# Fitting a helical minibinder to a putative pre-16S rRNA nuclease

A binder at this site on a bacterial putative pre-16S rRNA nuclease had to cover nonpolar side chains interspersed with charged and polar ones. The chemical problem was to bury the former without depriving the latter of water or hydrogen-bonding partners.

Target sequence: MRVLGIDYGSERIGLAVSDPDGVFALPAGHLERTHRAADLTALRDWASGREIERIVIGLPLHMDGRPGREAEAVLSFAEELRALTSLPIDTVDERWTSQQAERDLRTVQPKRSRKRARSAKGQLDAAAATLILRTWLERRNS

Starting binder sequence: DEDEEEEIEERLLKIFGEMYLQFKRNVKKKKFSKRQRRRAAENAREVIDFFAEVLSDNEVFQEFAEEWEEFIEELAQ

Predicted starting complex, target first:
Amino acid sequence: MRVLGIDYGSERIGLAVSDPDGVFALPAGHLERTHRAADLTALRDWASGREIERIVIGLPLHMDGRPGREAEAVLSFAEELRALTSLPIDTVDERWTSQQAERDLRTVQPKRSRKRARSAKGQLDAAAATLILRTWLERRNS
Amino acid sequence: DEDEEEEIEERLLKIFGEMYLQFKRNVKKKKFSKRQRRRAAENAREVIDFFAEVLSDNEVFQEFAEEWEEFIEELAQ
Repeated sequence: MRVLGIDYGSERIGLAVSDPDGVFALPAGHLERTHRAADLTALRDWASGREIERIVIGLPLHMDGRPGREAEAVLSFAEELRALTSLPIDTVDERWTSQQAERDLRTVQPKRSRKRARSAKGQLDAAAATLILRTWLERRNS
Repeated sequence: DEDEEEEIEERLLKIFGEMYLQFKRNVKKKKFSKRQRRRAAENAREVIDFFAEVLSDNEVFQEFAEEWEEFIEELAQ
């Protein structure tokens, strides 16, 4: 089952796709946001070209579980995307996605890398979408 | 700019670590066939290469990437 994971950001939309066996989420790049109609059309075209069967989108809730402005924007966008693509869309609560890794990772060591921040931002968006999709896959496969 | 760049690297490293832990759990939990193990190793390599584009000079990333590479080698046998 090919599933598209989405990180709906303010400037970019991060993308991830599942492998055919539904074991891994793989980063799939990002789209630059322009305006709502164009963003929706770009996602529909991206998904139709890759035989996507379901979309999963991250939901940035406040820690108390209440949706803020960002979460409401995500839900509104997701509803329009569902209408445009006719694909099922699920949400993933982003509050809990990184808690396990924080416990298991070592503390940050000194860093001296000077990678180009602009290129890294797109990679961060794709990585975030990958984590969102991974979280959904774990729930479904457990 | 420097603070923003550092924050991005920290977030990427955190996500990389979570994907590594997920990979290990999935492989240990499921009985993969030989073909599935090879596919899993190929997919993991793509993830490592993706993060290396930004994190290749990060010492924590290097350590975890080496561990993951070693695990993949065992898995694909």

All structures and outcomes below were computed with a structural model and, though plausible, remain untested by experiment.

The starting binder had three helices, with the first two supplying most of the interface. Every substitution was made in the binder, and each mutant was compared with its parent, the best design up to that point.

## Methionine 19 to leucine

Changing methionine 19 to leucine was predicted to be advantageous. In helix 1, Met19 had rested on target Thr130; leucine kept that contact and also reached target Arg134, although binder Lys14 left target Leu105. A branched, less flexible side chain may have fitted this surface better. The mutant became the parent.

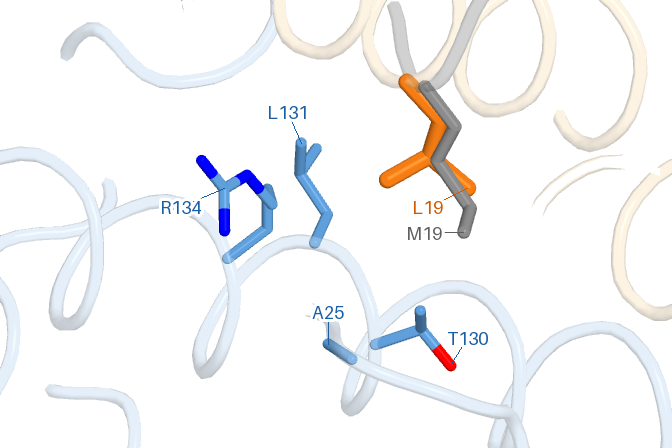
Methionine 19 to leucine near target Thr130 and Arg134, with the old side chain in gray, the new one in orange and target residues in blue. These views use one predicted model apiece and draw its polar contacts as dashes; a bond that most other predictions lack is treated as absent in the text.

## Valine 54 to glutamine

Changing valine 54 to glutamine, in helix 2, was predicted to be tolerated, with no clear gain. Glutamine preserved valine's contact with target Ala120 and added packing and a hydrogen bond to target Gln123. The new bond may only have repaid the cost of removing water from the amide. The parent was retained.

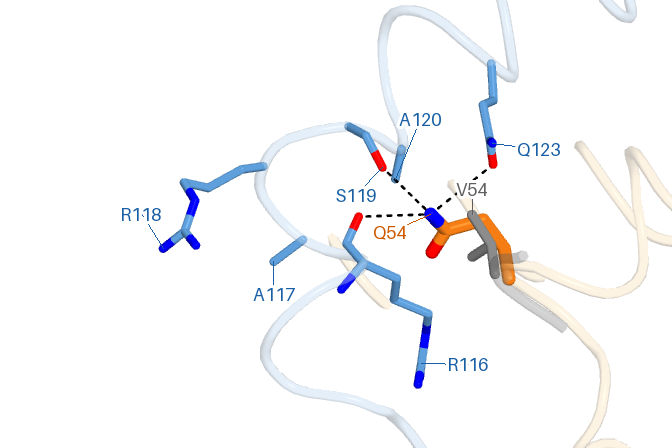
Valine 54 to glutamine beside target Ala120 and Gln123.

## Glutamine 22 to tryptophan

With glutamine 22 changed to tryptophan, the mutant came out ahead in the prediction. Both side chains lay against target Arg134 and Glu138, but the indole ring also extended from helix 1 to target Phe24. Covering that aromatic residue probably helped, as may a new hydrogen bond from the backbone of binder Glu18 to target Arg134. Trp22 was carried forward.

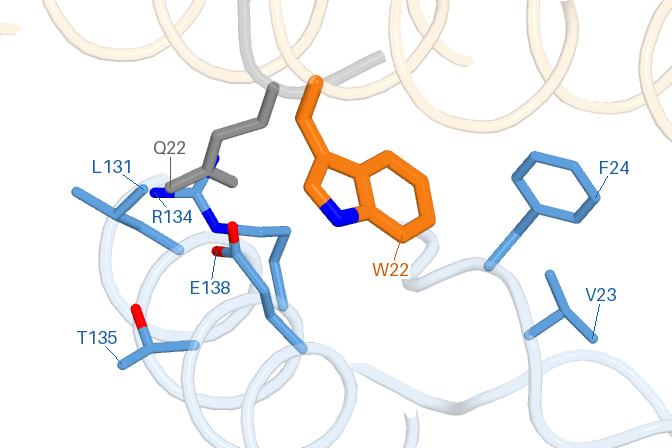
Glutamine 22 to tryptophan among target Phe24, Arg134 and Glu138.

## Alanine 44 to isoleucine

Changing alanine 44 to isoleucine was predicted to be harmful and was discarded. Neither residue at this helix 2 position made lasting contact with the target, so the interface offered no explanation. The larger side chain may have crowded the binder's own fold.

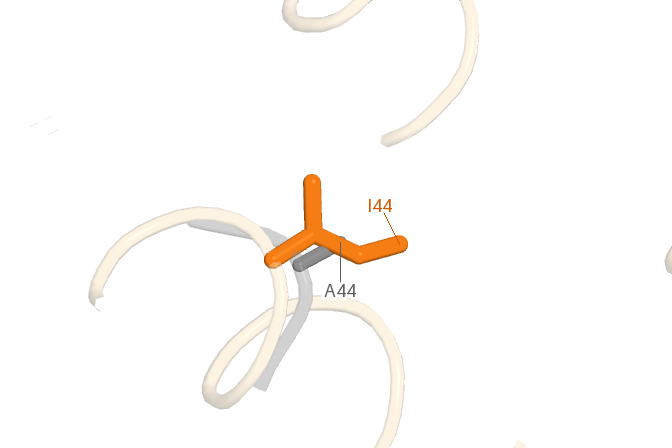
Alanine 44 to isoleucine, with no target residue near enough to be drawn.

## Glutamate 18 to glutamine and asparagine 43 to tyrosine

Together, glutamate 18 to glutamine and asparagine 43 to tyrosine gave a mutant superior by the score. In helix 1, position 18 gave up its salt bridge and backbone hydrogen bond to target Arg134. It stayed on target Leu131 and exchanged target Ser98 for Ala101 and Leu105, nonpolar neighbors that might suit a neutral amide better than a charge.

In helix 2, Tyr43 kept asparagine's contact with target Leu26, added target Phe24 and hydrogen-bonded to the backbone of target Ala25. Neither substitution was tested alone, so the credit could not be divided. Both entered the parent.

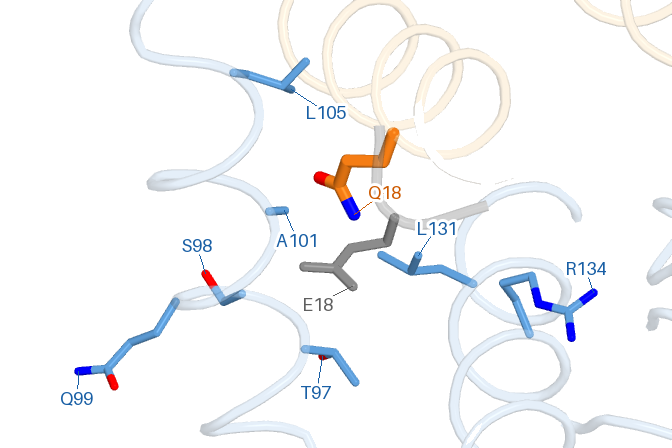
Glutamate 18 to glutamine near target Ala101, Leu105, Leu131 and Arg134.

## Glutamate 5 to aspartate

Changing glutamate 5 to aspartate was predicted to be harmless but was not adopted. Both acids touched target Ala117 from the start of helix 1, suggesting that their length mattered little. A new hydrogen bond from binder Gln18 to the backbone of target Thr97 brought no net benefit.

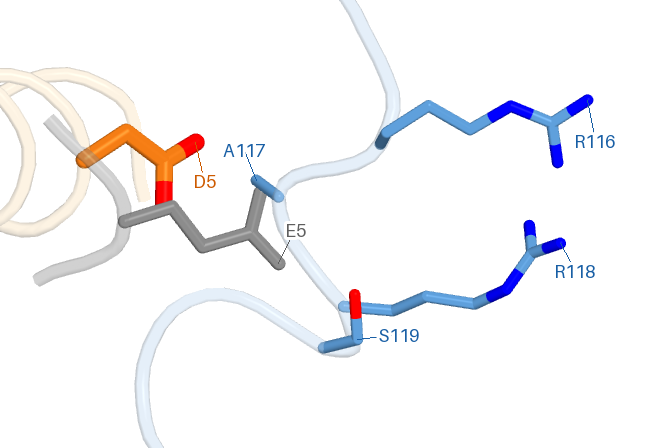
Glutamate 5 to aspartate beside target Ala117.

## Glutamate 9 to arginine and leucine 21 to asparagine

Glutamate 9 to arginine and leucine 21 to asparagine, both in helix 1, left the mutant level with its parent in the prediction. Glu9 had only grazed target Arg112, Ser113 and Ala117, whereas Arg9 sat near the similarly charged target Arg116. Asn21 lost leucine's faint contact with target Asp104. The original contacts were perhaps too marginal to be missed. Neither substitution was kept.

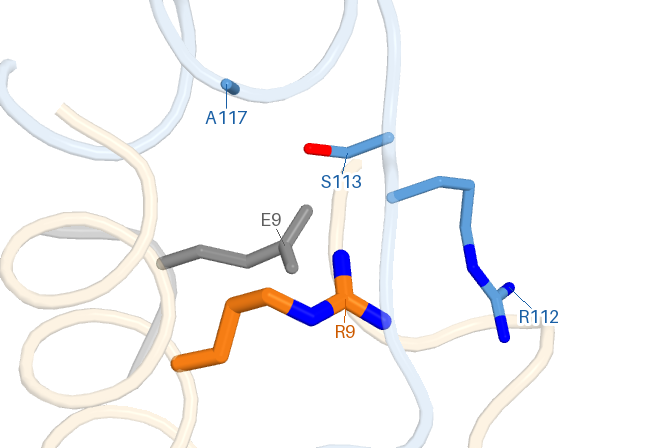
Glutamate 9 to arginine near target Arg112, Ser113 and Ala117.

## Valine 54 to glutamine

In the current parent, valine 54 to glutamine was predicted to be helpful. Glutamine matched valine's packing against target Ala120 and Gln123 and hydrogen-bonded to both Ser119 and Gln123 of the target. Elsewhere, binder Arg25 formed a salt bridge with target Glu138, while binder Phe23 left target Phe24.

The bond to Ser119, absent in the earlier attempt, may have satisfied the amide more fully. The same substitution could thus fare differently as the surrounding sequence changed. This mutant became the parent.

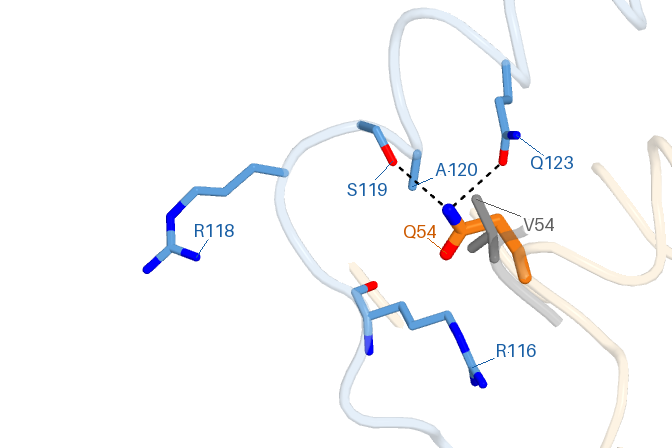
Valine 54 to glutamine among target Ser119, Ala120 and Gln123.

## Leucine 21 to proline

Changing leucine 21 to proline was predicted to be severely damaging and was rejected. The contact with target Asp104 vanished, and the binder shifted on the target. Since asparagine had also lost this contact in a tolerated double mutant, the likelier cause was proline's missing backbone amide hydrogen, which could have disrupted helix 1.

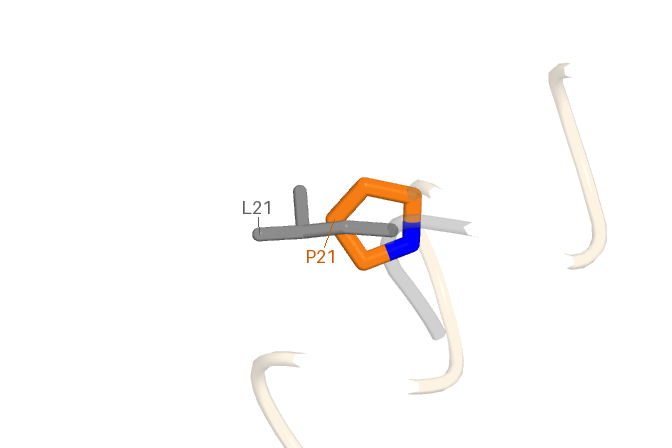
Leucine 21 to proline, with the old binder superimposed on the new pose and no target residue near enough to be drawn.

## Asparagine 26 to glutamine

Changing asparagine 26 to glutamine put the mutant far behind in the prediction, and it was dropped. Asn26, in helix 1, had no stable target contact, and glutamine merely brushed target Phe24. Neighboring binder Arg25 now lay close to target Arg134, a possible repulsion, but the contacts did not fully explain so large a loss.

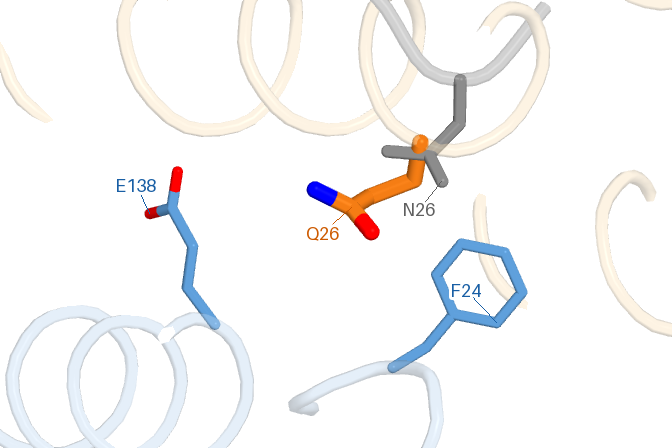
Asparagine 26 to glutamine near target Phe24 and Glu138.

## Arginine 11 to phenylalanine

Changing arginine 11 to phenylalanine produced a mutant greatly inferior by the score, and the parent stood. Both residues leaned from helix 1 onto target Leu124, so the contacts revealed little. Arginine can lay its hydrocarbon stem on a leucine while keeping its tip in water, an arrangement that a rigid ring may have been unable to match.

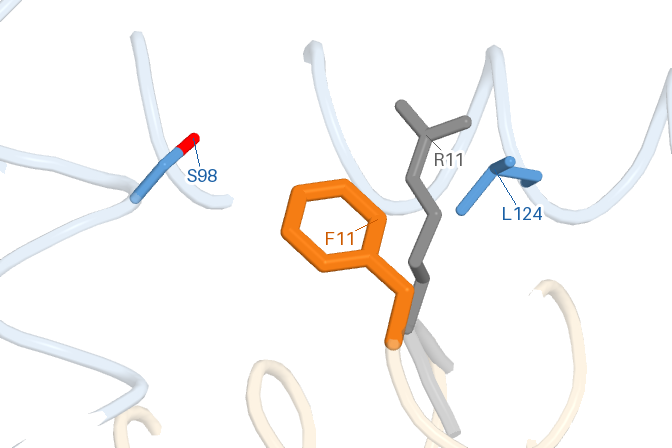
Arginine 11 to phenylalanine near target Ser98 and Leu124.

## Lysine 30 to tyrosine

Changing lysine 30 to tyrosine was predicted to be damaging and was not kept. Lys30, in the loop after helix 1, had no persistent target contact. Tyrosine only skimmed target Asn141, and binder Arg25 lost its salt bridge to target Glu138, probably a poor exchange.

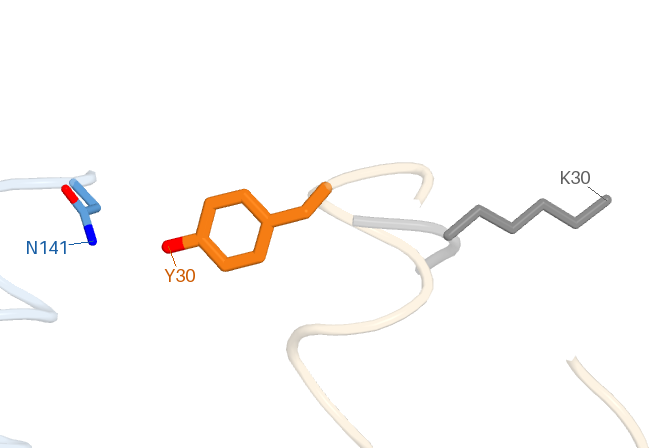
Lysine 30 to tyrosine near target Asn141, with the old binder superimposed on the new pose.

## Leucine 13 to phenylalanine

Changing leucine 13 to phenylalanine, in helix 1, was predicted to be tolerated. Leucine had packed against target Pro110, whereas the ring lightly touched target Leu105 and Thr107. The position seemed to have room for either nonpolar shape. With no clear gain, Leu13 stayed.

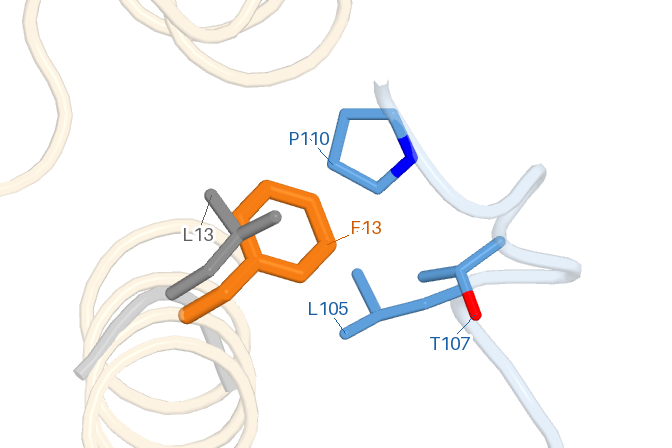
Leucine 13 to phenylalanine near target Leu105, Thr107 and Pro110.

## Glutamate 46 to valine

With glutamate 46 changed to valine, the mutant came out behind in the prediction. Both residues touched target Leu26, leaving the loss unexplained by contacts. Valine branches next to the backbone and forms helices less readily, which may have weakened helix 2. Glu46 remained.

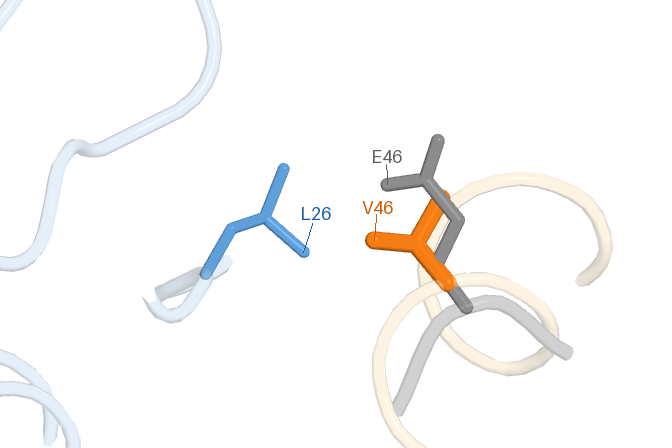
Glutamate 46 to valine beside target Leu26.

## Isoleucine 15 to valine

Changing isoleucine 15 to valine was predicted to be harmful and was set aside. From the middle of helix 1, Ile15 had covered target Ala127, Ala128 and Leu131. Valine, one carbon smaller, no longer reached Ala128 and probably left a gap. New contacts from binder Trp22 to target Val23 and Glu138 did not compensate.

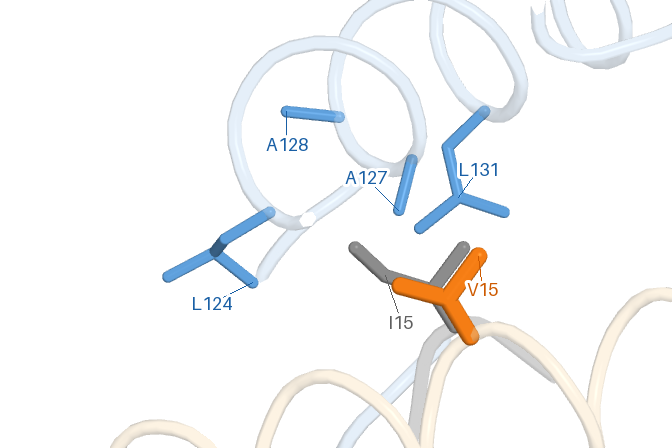
Isoleucine 15 to valine against target Ala127, Ala128 and Leu131.

## Isoleucine 15 to phenylalanine

Changing isoleucine 15 to phenylalanine gave a mutant far inferior by the score, so Ile15 was retained. The ring kept all of isoleucine's partners and added target Leu124, but more contact did not mean a better fit. Together with the valine result, this suggested a hollow closely matched to isoleucine's size and shape.

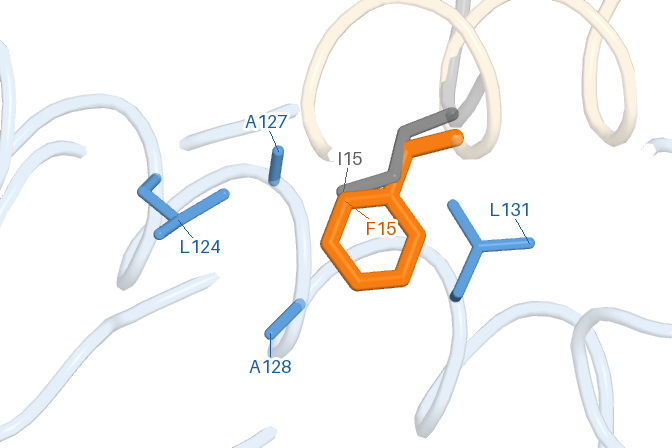
Isoleucine 15 to phenylalanine against target Leu124, Ala127, Ala128 and Leu131.

## Asparagine 26 to glutamine and phenylalanine 71 to leucine

Combining asparagine 26 to glutamine with phenylalanine 71 to leucine, in helix 3, was predicted to be highly damaging. Neither position held a target contact before or after, but binder Arg25 again approached target Arg134, and binder Phe32 left target Phe24. Gln26 alone had been very costly and could have accounted for the result, leaving Leu71's effect unknown. Both were discarded.

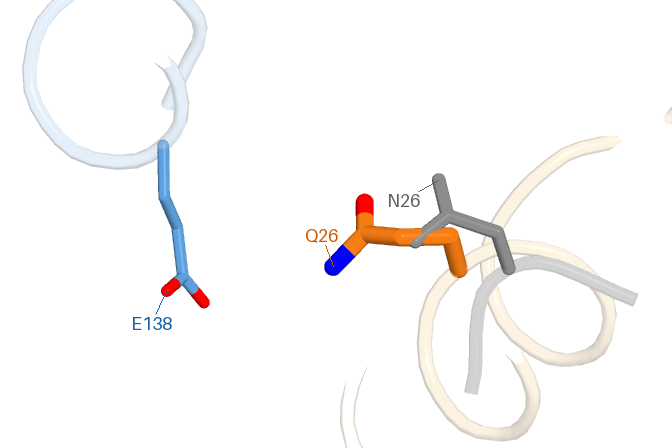
Asparagine 26 to glutamine near target Glu138.

## Arginine 25 to tyrosine

Changing arginine 25 to tyrosine, in helix 1, was predicted to be harmful and was rejected. Tyrosine lost the salt bridge to target Glu138 and found no stable partner. Binder Trp22 hydrogen-bonded to Glu138 instead, but apparently could not replace the charge pair.

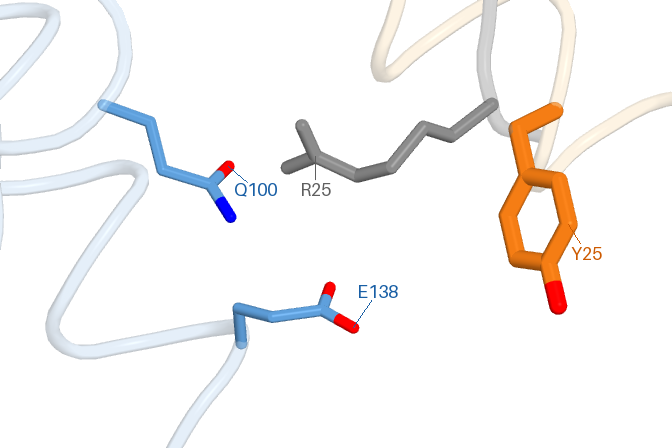
Arginine 25 to tyrosine near target Gln100 and Glu138.

## The resulting design

The best design carried Gln18, Leu19, Trp22, Tyr43 and Gln54. It was far superior to the starting binder by the score, and its interface was predicted with confidence.

Final binder sequence: DEDEEEEIEERLLKIFGQLYLWFKRNVKKKKFSKRQRRRAAEYAREVIDFFAEQLSDNEVFQEFAEEWEEFIEELAQ

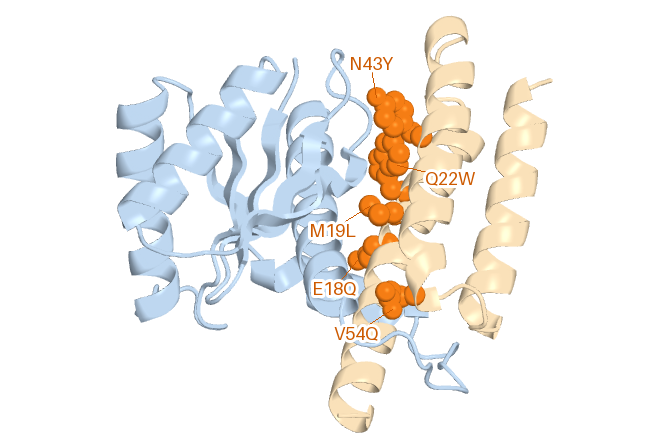
The final complex, with the target in pale blue, the binder in pale orange and side chains that differ from the start as orange spheres.

## What the target wants from a binder

The predictions favored closely fitted nonpolar side chains along the target helix running through Leu124 to Arg134. Binder Ile15 suited target Ala127, Ala128 and Leu131, and binder Leu19 suited target Thr130 and Arg134. Binder Ile8, Leu12, Phe50 and Phe51 also covered this helix, though they were never varied. Around target Phe24 and Leu26, the favored designs placed aromatic rings: binder Trp22 and Tyr43, the latter tested only together with Gln18.

At the margins, the predictions favored polar side chains with suitable partners: binder Gln54 bonded to target Ser119 and Gln123, and binder Arg25 paired with target Glu138. Binder positions 5 and 13 accepted the alternatives tried, as did 9 and 21 when changed together.

The substitutions to avoid, by the same predictions, were a smaller or bulkier residue at binder position 15, aromatic rings at 11, 25 or 30, proline at 21, glutamine at 26, isoleucine at 44 and valine at 46. Several of these positions had little or no target contact, suggesting that the binder's own shape needed as much care as its interface.